Client: An aspartate sits on a helix of the Lactobacillus lactose phosphotransferase system repressor, where the binding loops of my nanobody converge.

The target sequence is: MLKQERFSKIVNILSTEEIVQVSDLANMMNVSEMTIRRDLRELDRRGKVLRVHGGAQSVSSSLIIEKNFNEKREIHVPEKKEVAKKSC

The starting nanobody is: EVQLQASGGGLVQAGGSLRLSCAASGSIYRINYMAWYRQSPGKERELVAKSFRRYIEYADSVKGRFTISNDAAKNTVDLQMNSLKPEDTAVYYCNAQYRGPGARPGQYDSVWGQGTQVTVSS

Predicted structure:
């Protein structure tokens, strides 16, 4: 599978899934997890995906989250991420 | 152990339609993807359609004519085949990548169904 074809598939998957794990992508595409991590690093550098722990998420999903945060008073999600942020 | 049962094949006139169904049974914790492949005599088995969550991939030769759909509650994947051509004549196999209870995340196995014959007459 060509690198460009693999990049297109990763971006297309994230256009329909908000988040996917490295292991699931690697198994689905029959490549090593190291190959997927390298691909995600490059796609993240290009602004096509957002790398997260163990996977990647959609850029669109991140924008939707920011918009929802801006206005919804009744929606308060427990904030457990500040501790995990420091351990990265 | 996991088993796949494929059904729905048969003989159909060119331009006709068939719907294939594949059901997965056994000790399944998670399915990574389900797919349909086909093999004509003397040729290599080729991908027809793959369903990975909501992402769907088709072979170029079937785009616009075939539709894959899945039902995660039933662990089934169907292939609706419209505008069938004699070139679509093959044994159709379903395939799943899964992990059972107790397998670690990312440790998937692959399983194949027995296949179902599709014959398209001109």
């Amino acid at each position: 599978m060509l690198k460009q074809e693999r990049f297109s598939k990763i971006v297309n998957i994230l256009s329909t899934e908000e988040i996917v794990q490295v292991s699931d992508l690697a198994n689905m595409m029959n490549v090593s997890e190291m190959t997927i991590r390298r691909d995600l690093r490059e796609l993240d550098r290009r602004g096509k995906v957002l790398r997260v722990h163990g996977g990647a998420q959609s850029v669109s999903s991140s924008l939707i989250i920011e918009k929802n945060f801006n206005e919804k008073r009744e929606i308060h999600v427990p904030e457990k991420k500040e501790v995990a942020k420091k351990s990265c | 152990e996991v088993q796949l049962q494929a059904s729905g094949g048969g003989l159909v006139q060119a331009g006709g339609s068939l719907r294939l169904s594949c059901a997965a049974s056994g000790s399944i914790y998670r399915i990574n993807y389900m797919a349909w492949y086909r093999q004509s005599p003397g040729k290599e088995r080729e991908l027809v359609a793959k369903s990975f969550r909501r992402y769907i991939e088709y072979a170029d030769s079937v785009k616009g004519r075939f539709t894959i759909s899945n039902d995660a509650a039933k662990n089934t994947v169907d292939l609706q085949m419209n505008s069938l051509k004699p070139e679509d004549t093959a044994v159709y196999y379903c395939n799943a990548q899964y992990r059972g209870p107790g397998a670690r995340p990312g440790q998937y196995d692959s399983v194949w169904g027995q296949g179902t014959q599709v014959t398209v007459s001109s």

Consultant: That is the target's Asp24, numbering sequentially along each chain rather than by an antibody scheme. The site also includes hydrophobic Ile13 and Met28, polar Asn27, and charged Lys9 and Glu17. However plausible they sound, the structures and binding effects here are all computed, not measured.

Client: What happens with Arg30 to Tyr, in the binder's CDR1? The arginine has no steady contact with the target.

Consultant: Predicted affinity decreases, and no reliable pose emerges. The contacts don't explain this, though a positive charge near the target's Asp24 may help.

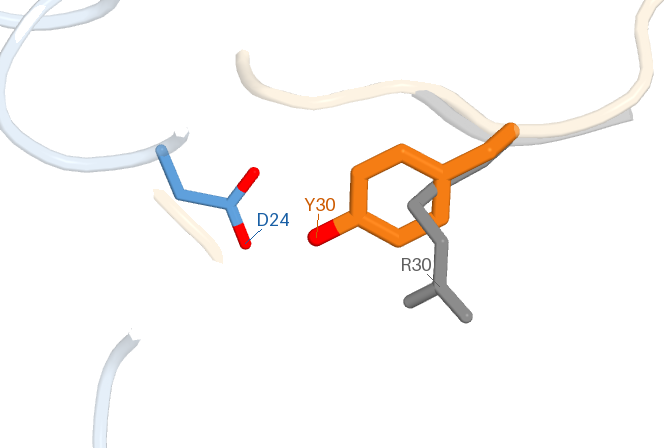
Arg30 to Tyr overlaid on the earlier pose, with the old side chain gray, the new one orange and target Asp24 blue. Only one of the repeated predictions is pictured each time, with dashes for its possible hydrogen bonds; the description keeps to bonds found in a majority of the models.

Client: And Arg53 to Ser? This CDR2 arginine lies against the target's Glu17 and forms a salt bridge with its Asp24.

Consultant: Computed binding goes down sharply. The new contacts are uncertain, but serine is short and neutral, so it probably cannot serve either acidic residue.

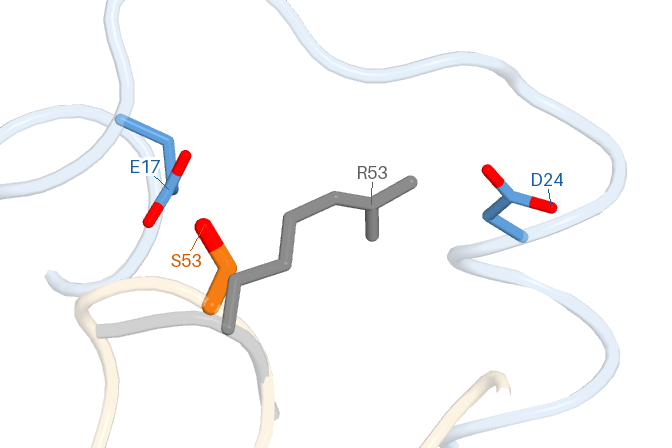
Arg53 to Ser on the earlier pose, with target Glu17 and Asp24.

Client: What about Lys50 to Gln, also in CDR2? The lysine only grazes the target's Met28.

Consultant: Predicted affinity decreases, with no dependable placement of the binder. A polar amide may be a poorer neighbor for methionine than lysine's long hydrocarbon stem.

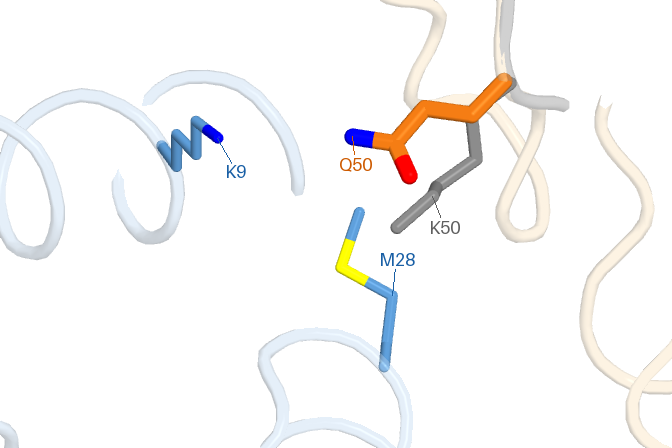
Lys50 to Gln on the earlier pose, with target Lys9 and Met28.

Client: In CDR1, Asn32 rests on the target's Asp24 and hydrogen-bonds to its backbone. How does Asn32 to Arg fare?

Consultant: Computed binding goes down, and the pose is unclear. Arginine's charge suits an aspartate, but it is probably too long to keep that close backbone bond.

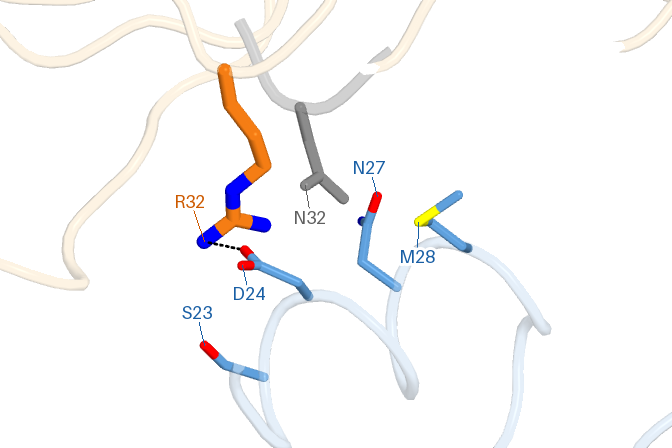
Asn32 to Arg, with target Ser23, Asp24, Asn27 and Met28.

Client: Suppose Tyr55 to Leu comes with Gly106 to Thr. The CDR2 tyrosine covers the target's Asn12, Ile13 and Met28, while the CDR3 glycine's backbone hydrogen-bonds to target Asn27.

Consultant: Predicted affinity decreases greatly, leaving no trustworthy structure. Leucine may cover less surface, or threonine may strain the loop, but this design cannot separate the two.

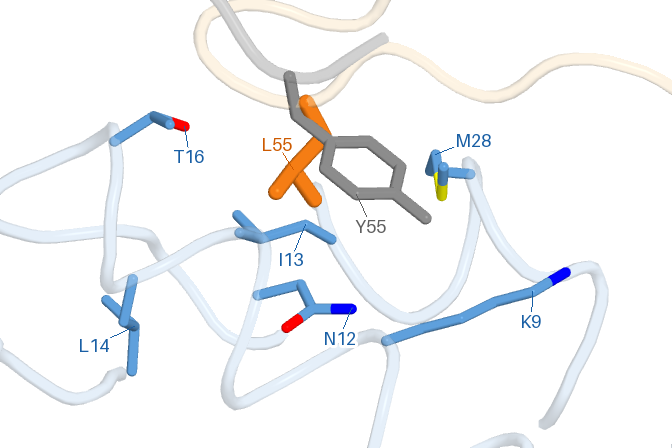
Tyr55 to Leu on the earlier pose, with target residues including Asn12, Ile13 and Met28.

Client: How about Tyr33 to Trp? That CDR1 ring leans on the target's Met28.

Consultant: Computed binding goes down. Where the tryptophan settles is uncertain, but its larger ring may fit poorly beside the methionine.

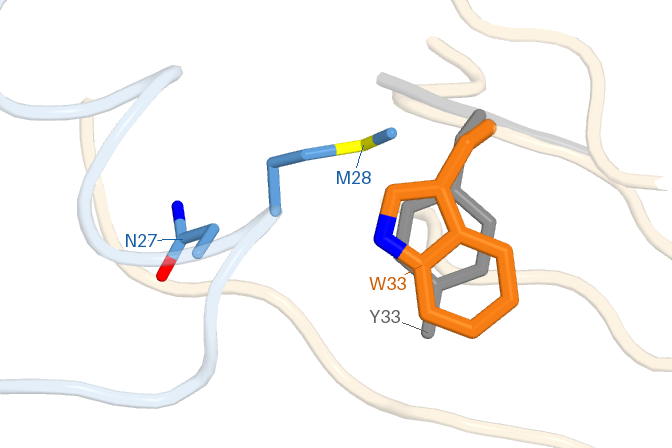
Tyr33 to Trp, with target Asn27 and Met28.

Client: Phe52, in CDR2, presses against the target's Ile13, Asp24 and Met28. What does Phe52 to Pro do?

Consultant: It brings a large decrease in predicted affinity and an unresolved pose. Proline probably leaves the hydrophobic patch uncovered and may also distort the binder's backbone.

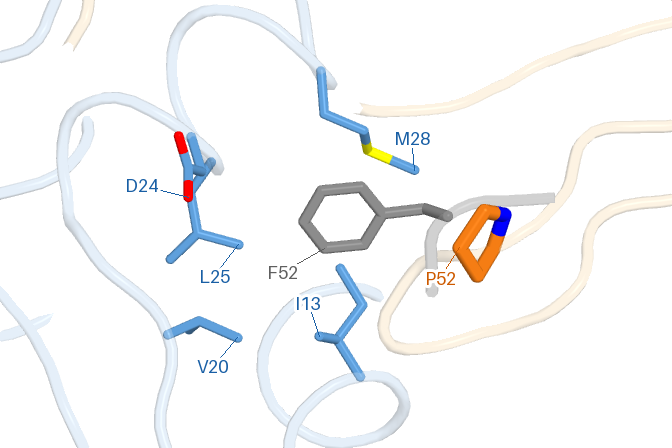
Phe52 to Pro on the earlier pose, with target residues including Ile13, Asp24 and Met28.

Client: What of Asn32 to Asp, at the position that bonds to the backbone of target Asp24?

Consultant: Predicted affinity decreases, without a clear geometry. Aspartate keeps the size but loses the amide's hydrogen-bond donor, and likely puts a negative charge beside another.

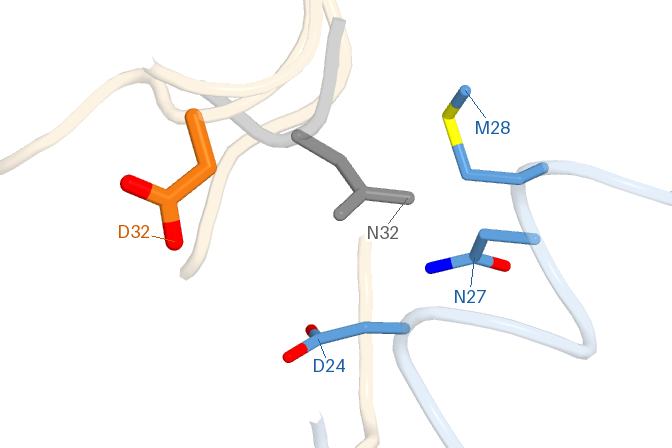
Asn32 to Asp, with target Asp24, Asn27 and Met28.

Client: And Lys50 to Val, where the lysine just brushes target Met28?

Consultant: Computed binding goes down, and the contacts cannot be assigned. Valine is hydrophobic, but may be too short to reach the methionine.

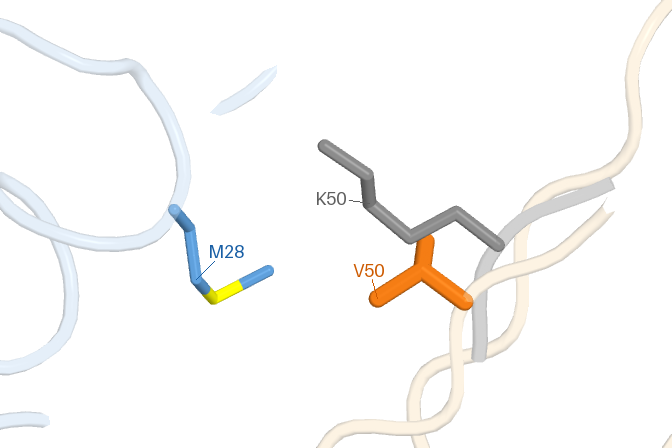
Lys50 to Val, with target Met28.

Client: Consider Phe52 to Glu with Gly106 to Asn. The ring meets target Ile13, Asp24 and Met28, and the glycine bonds to target Asn27.

Consultant: Computed binding goes down steeply, with no convincing pose. A carboxylate seems ill suited to a hydrophobic patch bordered by aspartate, although the glycine edit could contribute.

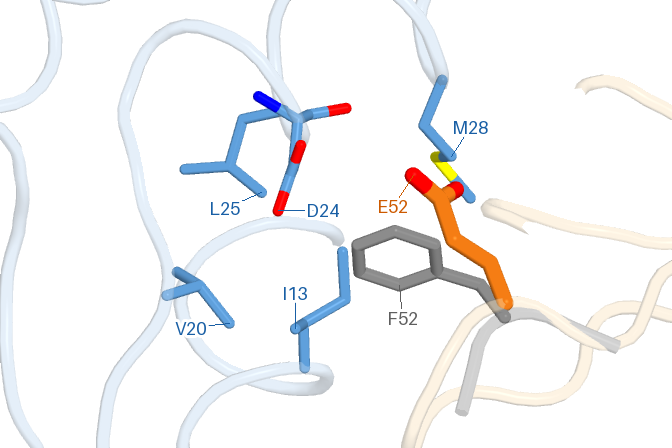
Phe52 to Glu on the earlier pose, with target residues including Ile13, Asp24 and Met28.

Client: What about Arg53 to Asn plus Tyr55 to Phe? The arginine engages target Glu17 and Asp24, and the tyrosine target Asn12, Ile13 and Met28.

Consultant: Predicted affinity decreases markedly, and the arrangement is in doubt. Losing the salt bridge would fit the serine result, but the missing tyrosine hydroxyl may matter too.

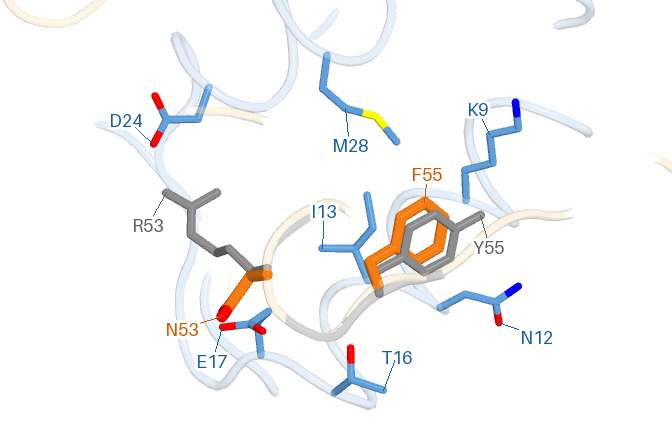
Arg53 to Asn and Tyr55 to Phe on the earlier pose, with target residues including Asn12, Ile13, Glu17 and Asp24.

Client: And Tyr55 to Asp alone, replacing that ring over target Asn12, Ile13 and Met28?

Consultant: Computed binding goes far down. No firm pose is available, but a small, charged side chain probably cannot replace broad aromatic packing.

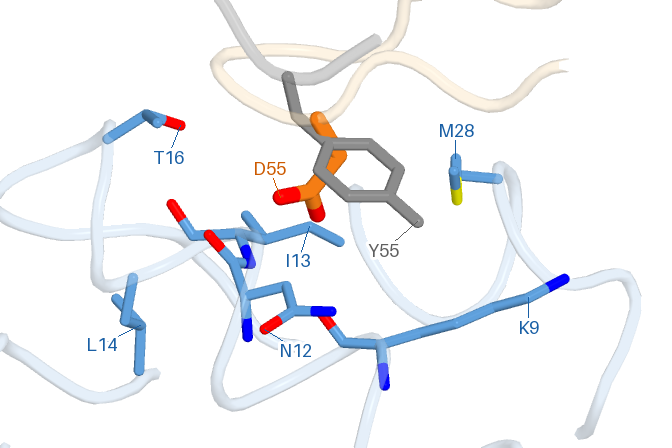
Tyr55 to Asp on the earlier pose, with target residues including Asn12, Ile13 and Met28.

Client: The starting design is still the running best, then. What about Gln97 to Asn? This CDR3 glutamine touches target Asn27 and hydrogen-bonds to its backbone.

Consultant: Predicted affinity increases, making this the running best. Asn97 only skims target Asn27, and binder Gly106 loses its bond to that residue, while binder Tyr108 gains packing against target Asp24. The shorter side chain may let CDR3 settle differently, though the contacts alone hardly explain the gain.

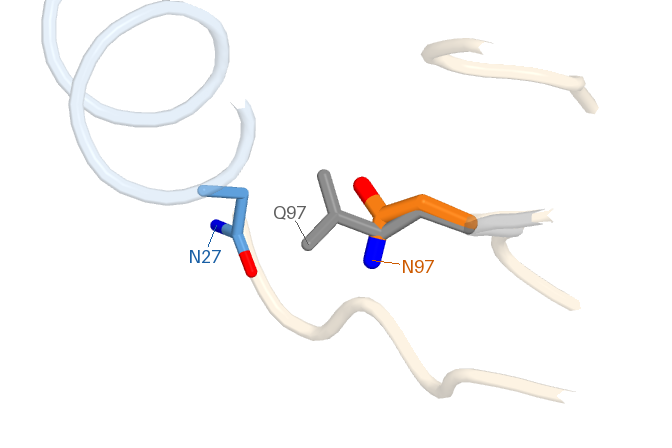
Gln97 to Asn beside target Asn27, with the old binder overlaid on the new pose.

Client: Keeping Asn97, what does Tyr108 to Ile do? The CDR3 tyrosine lies across target Asp24 and Asn27, hydrogen-bonding to the aspartate.

Consultant: Computed binding goes down substantially, and the placement becomes unreliable. Isoleucine offers neither a flat ring nor a hydrogen-bond donor, and either loss could be responsible.

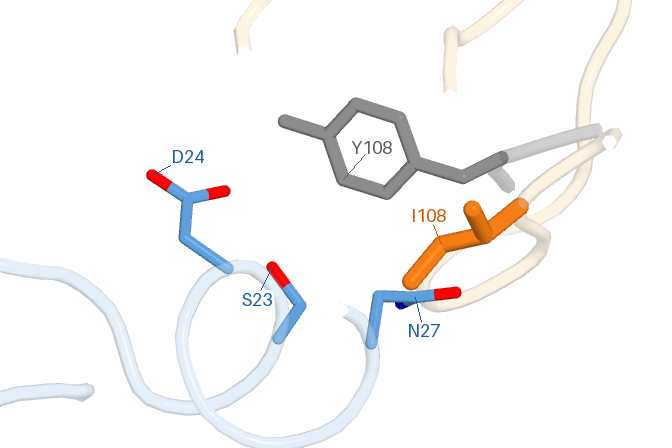
Tyr108 to Ile on the earlier pose, with target Ser23, Asp24 and Asn27.

Client: How do Phe52 to Trp and Tyr55 to Trp fare together? In the running best, Phe52 contacts target Ile13, Asp24, Leu25 and Met28, and Tyr55 target Asn12, Ile13 and Met28.

Consultant: There is a large decrease in predicted affinity, with no settled pose. Two bigger rings may crowd the same patch, but neither edit can be blamed individually.

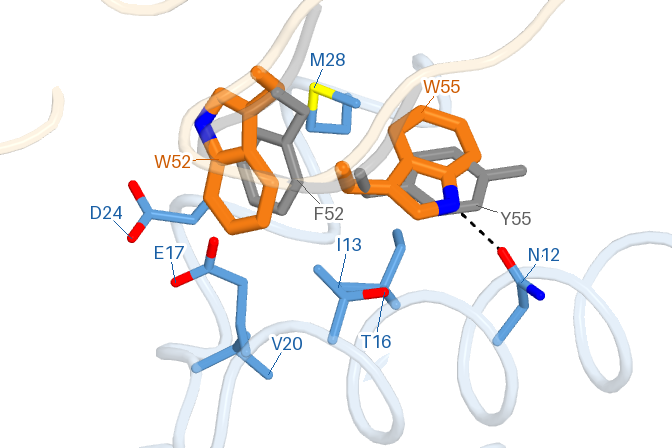
Phe52 to Trp and Tyr55 to Trp, with target residues including Asn12, Ile13, Asp24 and Met28.

Client: What about Lys50 to Met? In the running best, the lysine now sits against target Met28 and hydrogen-bonds to its backbone.

Consultant: Computed binding goes up, so Met50 joins Asn97 in the running best. It keeps the packing without the hydrogen bond, and the pose shifts. Binder Asn32 gains a hydrogen bond to target Asn27, binder Tyr33 meets that same residue, and binder Tyr55 trades target Met28 for Lys9. A long, flexible, nonpolar chain plausibly fits where glutamine is too polar and valine too short, although those designs lack Asn97.

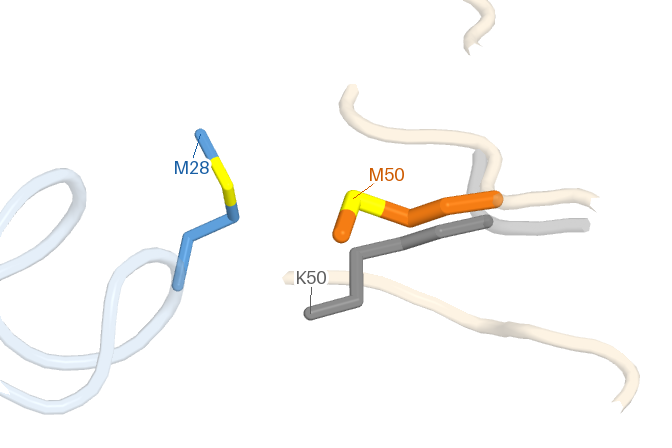
Lys50 to Met, with target Met28.

Client: On that design, what about Ile56 to Leu with Tyr108 to Trp? Ile56, in CDR2, has no steady target contact. Tyr108 lies against target Ser23, Asp24 and Asn27 and bonds to the aspartate.

Consultant: Predicted affinity increases, and both edits are kept. Trp108 stays against target Asp24 and Asn27 but hydrogen-bonds to the backbone of Ser23 instead, while Leu56 makes no lasting contact. Tryptophan supplies the ring and donor that isoleucine lacks at position 108, which may explain the result, but the edits are not tested separately.

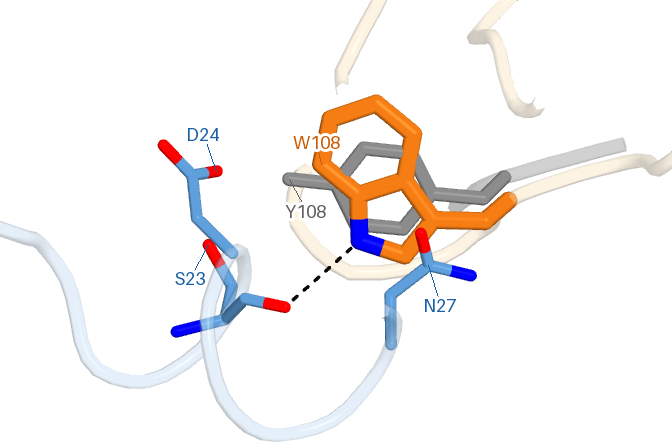
Tyr108 to Trp, with target Ser23, Asp24 and Asn27.

Client: Which design comes out best overall?

Consultant: That one, carrying Lys50 to Met, Ile56 to Leu, Gln97 to Asn and Tyr108 to Trp. Its predicted affinity is far above the starting design's, and its interface is modelled with confidence.

Its sequence is: EVQLQASGGGLVQAGGSLRLSCAASGSIYRINYMAWYRQSPGKERELVAMSFRRYLEYADSVKGRFTISNDAAKNTVDLQMNSLKPEDTAVYYCNANYRGPGARPGQWDSVWGQGTQVTVSS

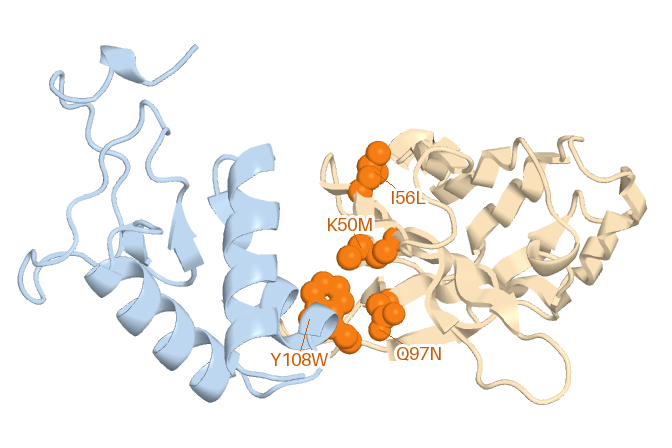
The whole final complex, with the target pale blue, the binder pale orange and side chains that differ from the start as orange spheres.

Client: So what does this target want from a binder?

Consultant: The predictions favor positive charges and hydrogen-bond donors around its acidic residues. In the final model, binder Arg30 and Arg53 form salt bridges with target Asp24, and binder Asn32 bonds to that aspartate's backbone. Binder Arg54 and Glu57 pair with target Glu17 and Lys9 respectively, though no edit tests them.

For the hydrophobic patch, they favor the binder's Phe52 and Tyr55 over target Ile13, and its Tyr33, Met50 and Phe52 against target Met28. Beside target Asn27, they favor a short amide at binder position 97 and an aromatic hydrogen-bond donor at 108.

They argue against removing the arginines at binder positions 30 and 53, placing acids at 32, 52 or 55, giving up the rings at 52, 55 or 108, and adding bulk at 32, at 33, or at 52 and 55 together.